# Tuning a nanobody against a bacterial ribonuclease HI family protein

A helix-borne tyrosine was the landmark of this site on a bacterial ribonuclease HI family protein, with a lysine-rich loop and a strand nearby. Every structure and outcome here is a computational prediction, and none came from an assay.

Target sequence: MEEVKVFVDGTSKGNPGKASYGFLIYDKYGKILKKNGGRIGITTNNVAEYIALIMGVIGCLEFKPKRLKIYSDSQLLVKQMKGEFKIKDEWLKRLYLIVSKLLESFEKFEIYHISREENKEADKIANSFIENNLF

Starting nanobody: EVQLVESGGGLVQAGGSLRLSCAASGFTIKNKISTWYRQAPGKEREWVAAIFNDGDILYADSVKGRFTISRDNSKNTVYLQMNSLKPEDTAVYYCNVLYKEGSDEFTRYWGQGTQVTVSS

Predicted starting complex, target first:
């Protein structure tokens, strides 16, 4: 497969608070290839965003695209992944190393900051897991 | 042209030391995240040490206290000082720096690697 697009969103109720992730994977024509999400536990907004990125990238591995396009509404995450912001938090550094390892599986990747409105479908998936309140 | 060139590997006896170098050309390593990885025969590549863009450093537990990562911006070079080497440190060592091509496209650059062999 030449290209896939992944939209990721991490959310929490509080900072820290109950957190979840969601992602959608599309082909280059806009066909949904995969969507999923899950609960994370109690953590910060930024950790949730990074976990969403990790889980979304993992979801892309089965499609073996030559190019991965990543979309996130987290400016911090996008700028940190681009090397434009320093990563000071120890947990985010470790999550960055995990993302970096996973990204080895792709010849090229691109990462974009988008608005929350543009990311509403991933946000819906993430929120559906946080609102279940089973724990 | 963007290149990463590792050097300084070799054969050393257990307990010995080596200093690896990763020279970058075609881009500047200053304020970038630089990582050392290693790959033993038949195993997946594993991270060893990283310098983050705030200057903080992380090590894998297996090398903590024995290895030291450093960076010399004037020489555009990342180093890995390896002390108290063990046979399980035998691997090809790679450096990696994430480089941005254009506004939003990234290509990950790897060196060719340098072999480290630790005999018992």
């Amino acid at each position: 497969m030449e290209e896939v697009k992944v939209f990721v969103d991490g959310t929490s109720k509080g900072n820290p608070g109950k957190a979840s992730y969601g992602f959608l994977i599309y082909d280059k024509y806009g066909k949904i290839l995969k969507k999923n999400g899950g609960r994370i536990g109690i953590t910060t907004n930024n950790v949730a965003e990074y976990i969403a990125l990790i889980m979304g990238v993992i979801g892309c591995l089965e499609f073996k695209p030559k190019r991965l396009k990543i979309y996130s509404d987290s400016q911090l995450l996008v700028k940190q992944m681009k090397g434009e912001f320093k990563i000071k938090d120890e947990w985010l550094k470790r999550l960055y190393l995990i993302v970096s390892k996973l990204l080895e599986s792709f010849e090229k990747f691109e990462i974009y900051h988008i608005s929350r409105e543009e990311n509403k479908e991933a946000d819906k998936i993430a929120n559906s897991f946080i609102e279940n309140n089973l724990f | 042209e963007v290149q990463l060139v590792e050097s300084g590997g070799g054969l050393v006896q257990a307990g010995g030391s080596l200093r690896l170098s990763c020279a970058a050309s075609g881009f500047t390593i200053k304020n970038k995240i630089s990582t050392w990885y290693r790959q033993a025969p038949g195993k997946e590549r594993e991270w060893v040490a990283a310098i983050f863009n705030d200057g903080d450093i992380l090590y894998a537990d297996s090398v903590k206290g024995r290895f030291t990562i450093s960076r010399d911006n004037s020489k555009n070079t990342v180093y890995l000082q390896m002390n108290s080497l063990k046979p399980e440190d035998t691997a090809v060592y790679y450096c990696n720096v994430l480089y941005k091509e254009g506004s939003d496209e990234f290509t990950r650059y790897w060196g060719q690697g340098t072999q480290v062999t630790v005999s018992s």

Numbering runs sequentially along each chain, not by an antibody scheme. Each mutant was made from the baseline, the best design up to that point, and compared with it.

## 1. Positions 52 and 56

The first mutant changed phenylalanine 52 to tryptophan and aspartate 56 to leucine, both in CDR2. Phe52 had rested against the target's Ile87, Lys93 and Leu97, while Asp56 formed a salt bridge with that lysine and lay near target Glu90.

It was a poorer predicted binder and was dropped. No reliable binding geometry emerged, so extra bulk and lost charge were both possible causes.

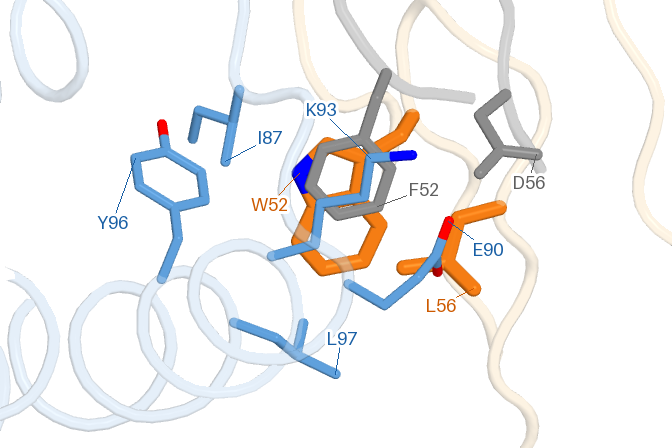
Phenylalanine 52 to tryptophan and aspartate 56 to leucine, with old side chains gray, new ones orange, and target Ile87, Glu90, Lys93, Tyr96 and Leu97 blue. Dashes in these pictures mark polar contacts in a single prediction; only those that persist from model to model count as bonds in the text.

## 2. Position 106

In CDR3, phenylalanine 106 was changed to tryptophan. The original residue touched target Lys82, Phe109 and Ile111, and paired its backbone with Phe109.

The result was a poorer predicted binder. Its placement was uncertain, but the larger ring may not have fitted beside the strand.

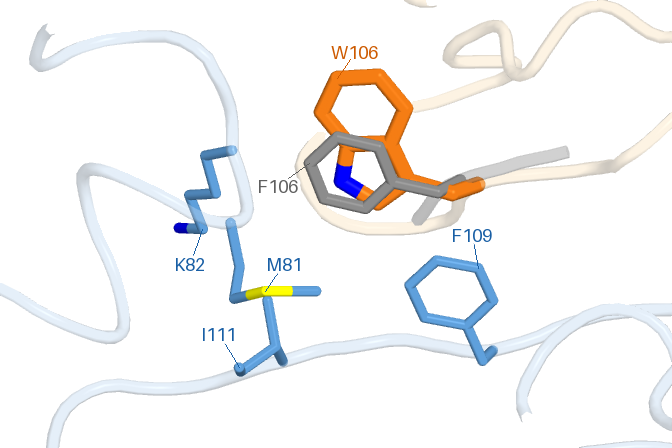
Phenylalanine 106 to tryptophan near target Met81, Lys82, Phe109 and Ile111.

## 3. Position 52

Phenylalanine 52 to tryptophan came next on its own, replacing the ring against target Ile87, Lys93 and Leu97.

This too was a poorer predicted binder, with no dependable docked structure. Tryptophan alone was therefore enough to do harm, perhaps through crowding.

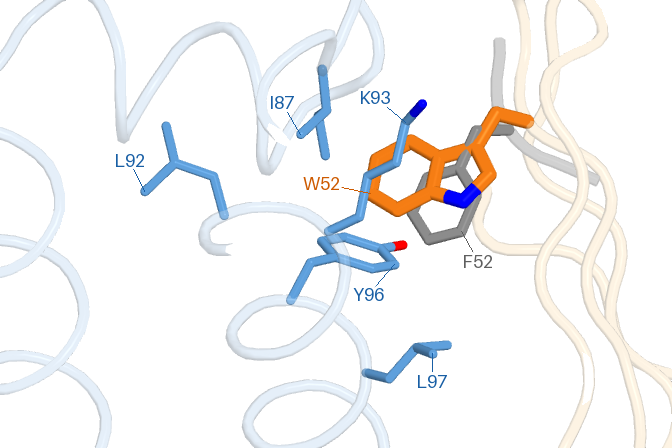
Phenylalanine 52 to tryptophan, overlaid on the baseline pose, with target Ile87, Lys93, Tyr96 and Leu97.

## 4. Position 33

Isoleucine 33 to alanine shortened a CDR1 side chain that leaned on target Tyr96.

The mutant was a poorer predicted binder and could not be placed with confidence. A methyl group probably covered too little of the tyrosine.

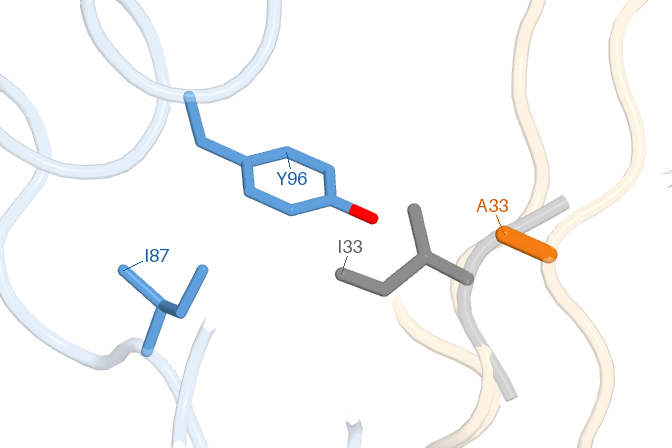
Isoleucine 33 to alanine beside target Ile87 and Tyr96.

## 5. Position 98

Leucine 98 to phenylalanine altered a CDR3 residue whose only partner was target Phe109.

This was a far better predicted binder and became the baseline. Phe98 reached target Tyr96 and Ser100 as well as Phe109, suggesting that the ring filled space between helix and strand. Binder Ser103 also gained a backbone hydrogen bond to target Lys82, while binder Phe106 lost touch with Ile111.

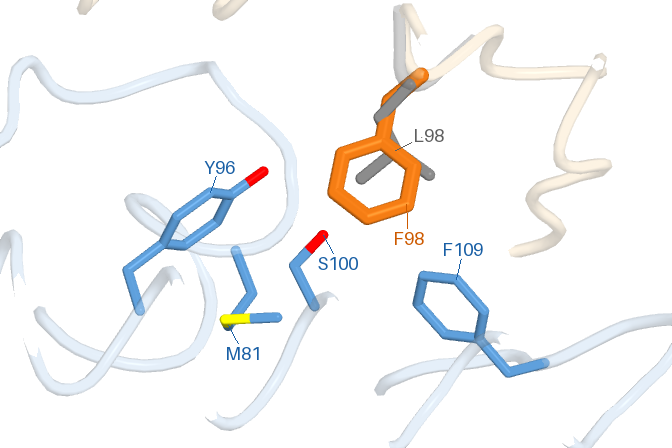
Leucine 98 to phenylalanine among target Met81, Tyr96, Ser100 and Phe109.

## 6. Position 33

Isoleucine 33 to phenylalanine enlarged the side chain against target Tyr96.

A poorer predicted binder resulted. The ring added contacts with target Leu97 and Ser100, but binder Asn53 lost its hold on Lys86 and Ile87, and binder Asp54 lost its salt bridge to Lys93. Despite some new contacts elsewhere, the bulk seemed to displace CDR2.

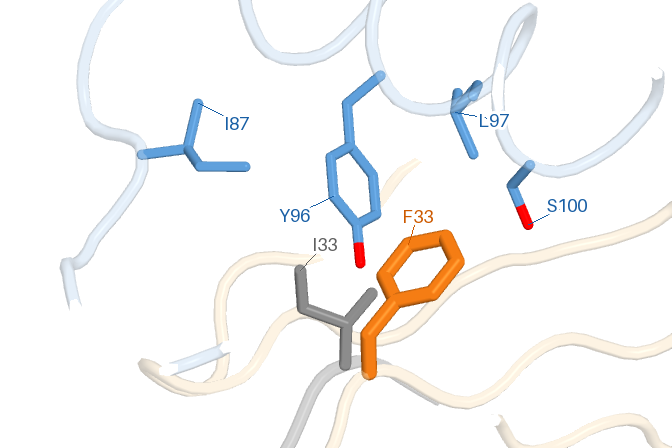
Isoleucine 33 to phenylalanine with target Ile87, Tyr96, Leu97 and Ser100.

## 7. Positions 35 and 52

This mutant combined threonine 35 to isoleucine with phenylalanine 52 to proline. Thr35 had no consistent partner, whereas Phe52 touched target Ile87, Lys93, Tyr96 and Leu97.

It was a far poorer predicted binder, lacking a trustworthy pose. Losing the ring and constraining the backbone with proline was a plausible cause, though the two changes were not separated.

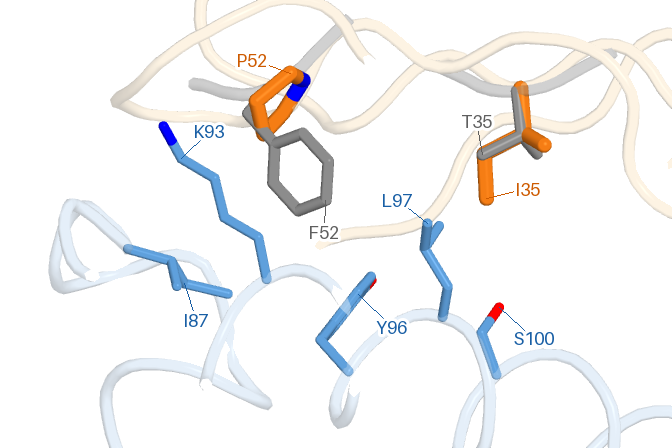
Threonine 35 to isoleucine and phenylalanine 52 to proline, overlaid on the baseline pose, with target Ile87, Lys93, Tyr96, Leu97 and Ser100.

## 8. Position 106

Phenylalanine 106 to leucine trimmed the residue that lay against target Lys82 and Phe109 and hydrogen-bonded to the latter's backbone.

The mutant was a better predicted binder and was carried forward. Leucine kept all those contacts, and framework Arg45 gained a backbone hydrogen bond to target Lys101. A smaller hydrophobic group may have settled more easily here, consistent with the tryptophan result.

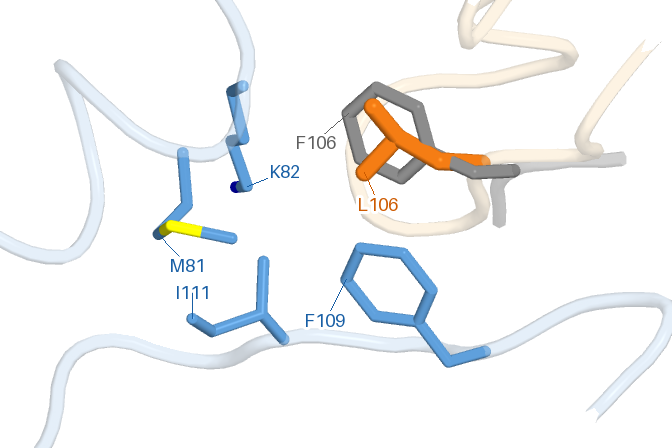
Phenylalanine 106 to leucine near target Met81, Lys82, Phe109 and Ile111.

## 9. Position 33

Isoleucine 33 to phenylalanine was tried on the new baseline, where the isoleucine touched target Ile87 and Tyr96.

This time it was a far poorer predicted binder. The ring met Tyr96 and Ser100 but left Ile87. Binder Phe52 lost target Leu97, and binder Asn53 lost Phe85 and Lys86, again suggesting a dislodged CDR2.

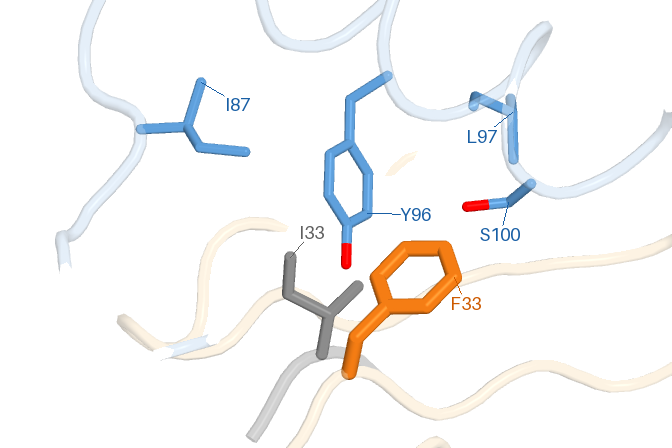
Isoleucine 33 to phenylalanine amid target Ile87, Tyr96, Leu97 and Ser100.

## 10. Positions 53 and 104

Asparagine 53 to glutamine was paired with aspartate 104 to asparagine. Asn53 had touched target Lys86 and hydrogen-bonded to the backbone of Phe85 and Ile87. Asp104 had a salt bridge to target Lys82, a backbone bond to Ile111 and contact with Tyr112.

Together they gave a better predicted binder, the new baseline. Gln53 kept only Lys86, while Asn104 traded the salt bridge for a hydrogen bond and retained the rest. Binder Ala50 reached target Leu97, but the contacts did not clearly explain the gain, and neither change could take sole credit.

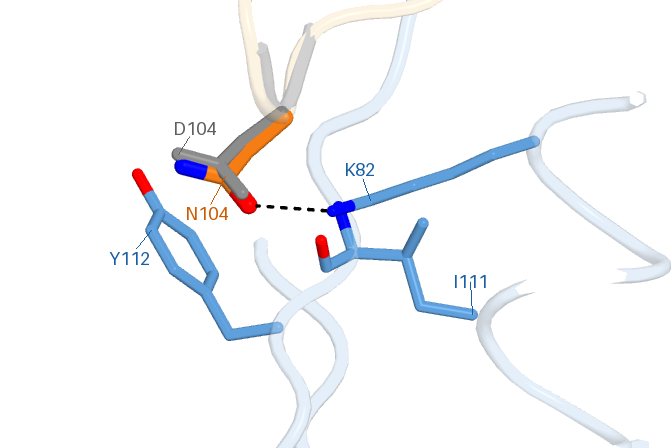
Aspartate 104 to asparagine with target Lys82, Ile111 and Tyr112.

## 11. Positions 53 and 103

The changes were glutamine 53 to proline and serine 103 to glutamate. Gln53 had lain against target Lys86, and the backbone of Ser103 bonded to Lys82.

The mutant was a far poorer predicted binder. Pro53 made no lasting contact, and binder Phe52 slipped off target Ile87. Glu103 kept the backbone bond but sat near target Glu84, so loop distortion, repulsion or both may have contributed.

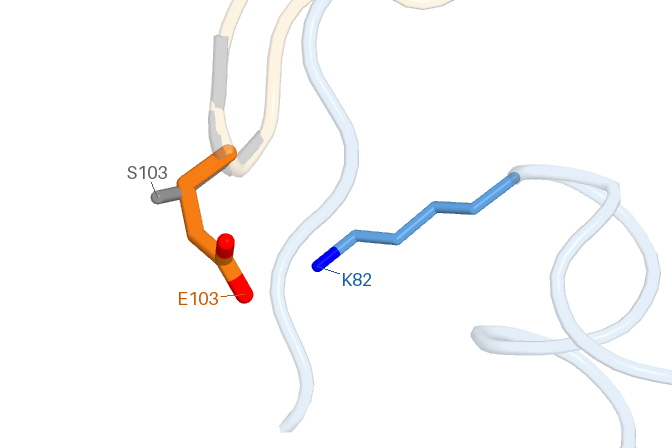
Serine 103 to glutamate beside target Lys82.

## 12. Position 56

Aspartate 56 to threonine neutralized a residue that touched target Lys93 and formed a salt bridge with it.

It was about as good a predicted binder, and the baseline stayed. Threonine still touched the lysine and hydrogen-bonded to it, which apparently made up for the charge.

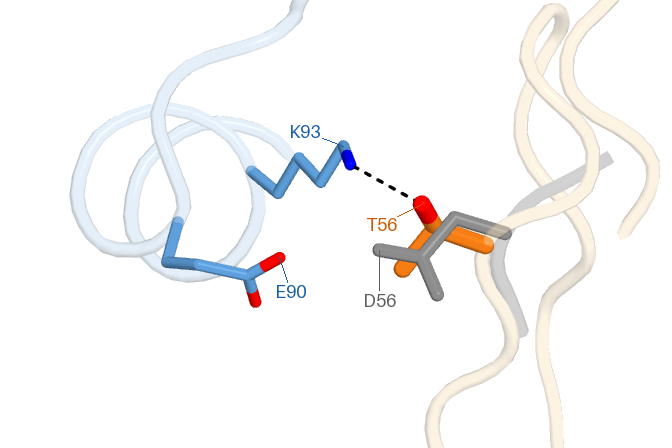
Aspartate 56 to threonine near target Glu90 and Lys93.

## 13. Positions 58 and 108

Leucine 58 to isoleucine came with arginine 108 to lysine. Leu58 had covered target Lys93, Arg94 and Leu97. Arg108 hydrogen-bonded to both the side chain and backbone of target Ser100, and paired backbones with Glu107.

The pair made a poorer predicted binder. Ile58 lost Lys93, and Lys108 touched target Glu104 but kept only the bond to the Ser100 backbone. Either loss could have mattered; lysine offers fewer hydrogen-bond donors than arginine.

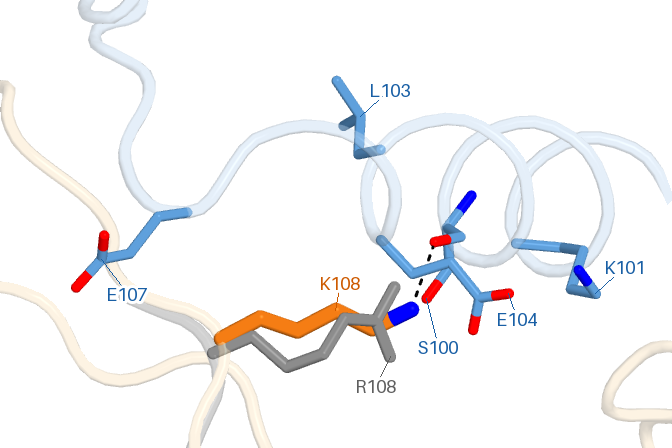
Arginine 108 to lysine with target Ser100, Lys101, Leu103, Glu104 and Glu107.

## 14. Positions 98 and 106

This mutant carried phenylalanine 98 to glutamate and leucine 106 to phenylalanine. Phe98 had nestled against target Ser100, Leu103 and Phe109, and Leu106 against Lys82 and Phe109.

It proved a far poorer predicted binder. Glu98 gave up that packing for a hydrogen bond to the backbone of target Gly83, while Phe106 kept leucine's contacts. Charge in a hydrophobic spot was the likelier culprit, though the reversion at 106 probably added to the loss.

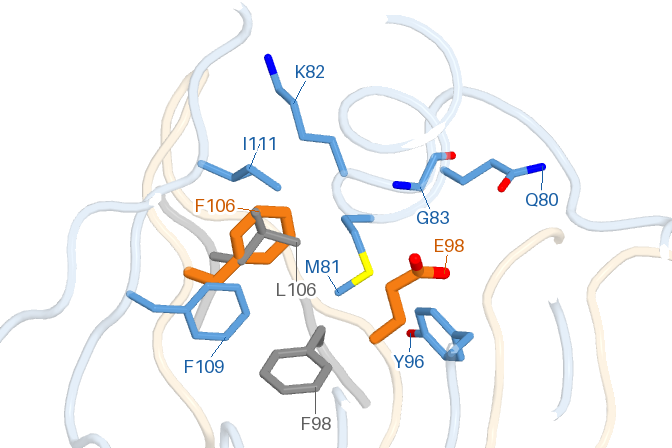
Phenylalanine 98 to glutamate and leucine 106 to phenylalanine around target Lys82, Gly83, Tyr96 and Phe109.

## 15. Positions 53 and 108

Glutamine 53 to serine and arginine 108 to threonine shortened the residues that met target Lys86 and target Ser100 and Glu107, respectively.

The outcome was a far poorer predicted binder. Ser53 only grazed Lys86, and Thr108 lost arginine's hydrogen bonds and just brushed target Phe109. Both seemed to lack reach, although their effects were not separated.

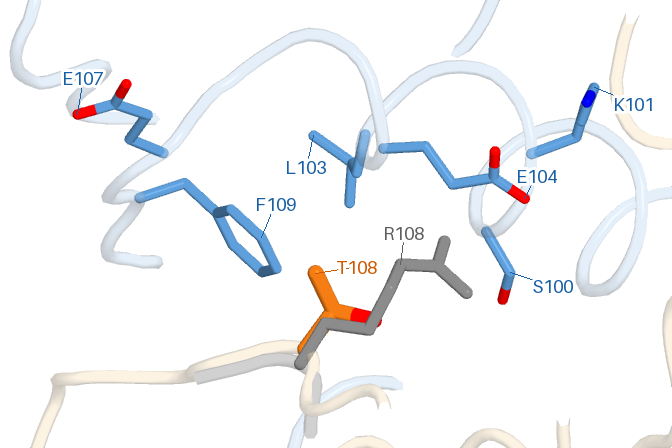
Arginine 108 to threonine near target Ser100, Glu104, Glu107 and Phe109.

## 16. Positions 56 and 106

Aspartate 56 to tyrosine was combined with leucine 106 to glutamate. Asp56 had paired with target Lys93, and Leu106 had touched Lys82 and Phe109.

This was a far poorer predicted binder. Tyr56 lost the salt bridge but hydrogen-bonded to target Glu90, and Glu106 kept leucine's contacts. Binder Phe52 left target Ile87, and Phe98 left Ser100 and Leu103. Bulk at 56 or a carboxylate beside Phe109 may have shifted the interface.

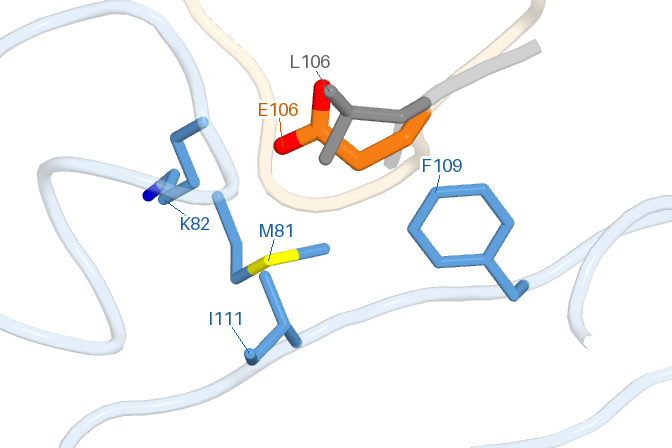
Leucine 106 to glutamate with target Met81, Lys82, Phe109 and Ile111.

## What the target wanted

The best design came from mutant 10 and carried Gln53, Phe98, Asn104 and Leu106. It was a far better predicted binder than the start, with a confidently modelled interface.

Final sequence: EVQLVESGGGLVQAGGSLRLSCAASGFTIKNKISTWYRQAPGKEREWVAAIFQDGDILYADSVKGRFTISRDNSKNTVYLQMNSLKPEDTAVYYCNVFYKEGSNELTRYWGQGTQVTVSS

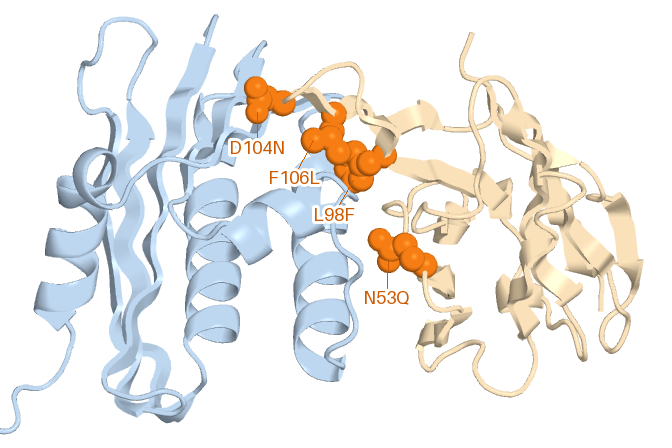
The final complex, with the target pale blue, the binder pale orange and the changed side chains as orange spheres.

The predictions favored hydrophobic side chains of the right size: phenylalanine at binder position 98 between the target's helix and Phe109, leucine at 106 beside the strand, isoleucine at 33 on Tyr96, and phenylalanine at 52 across Ile87, Lys93 and Leu97. Target Lys93 accepted aspartate or threonine at 56. On evidence from paired changes only, they also favored binder Gln53, Asn104, Leu58 and Arg108, the last hydrogen-bonding to target Ser100.

They argued against tryptophan at 52 or 106 and against alanine or phenylalanine at 33. Less certainly, they disfavored proline at 52 or 53, short side chains at 53 and 108, and glutamate at 98, 103 or 106.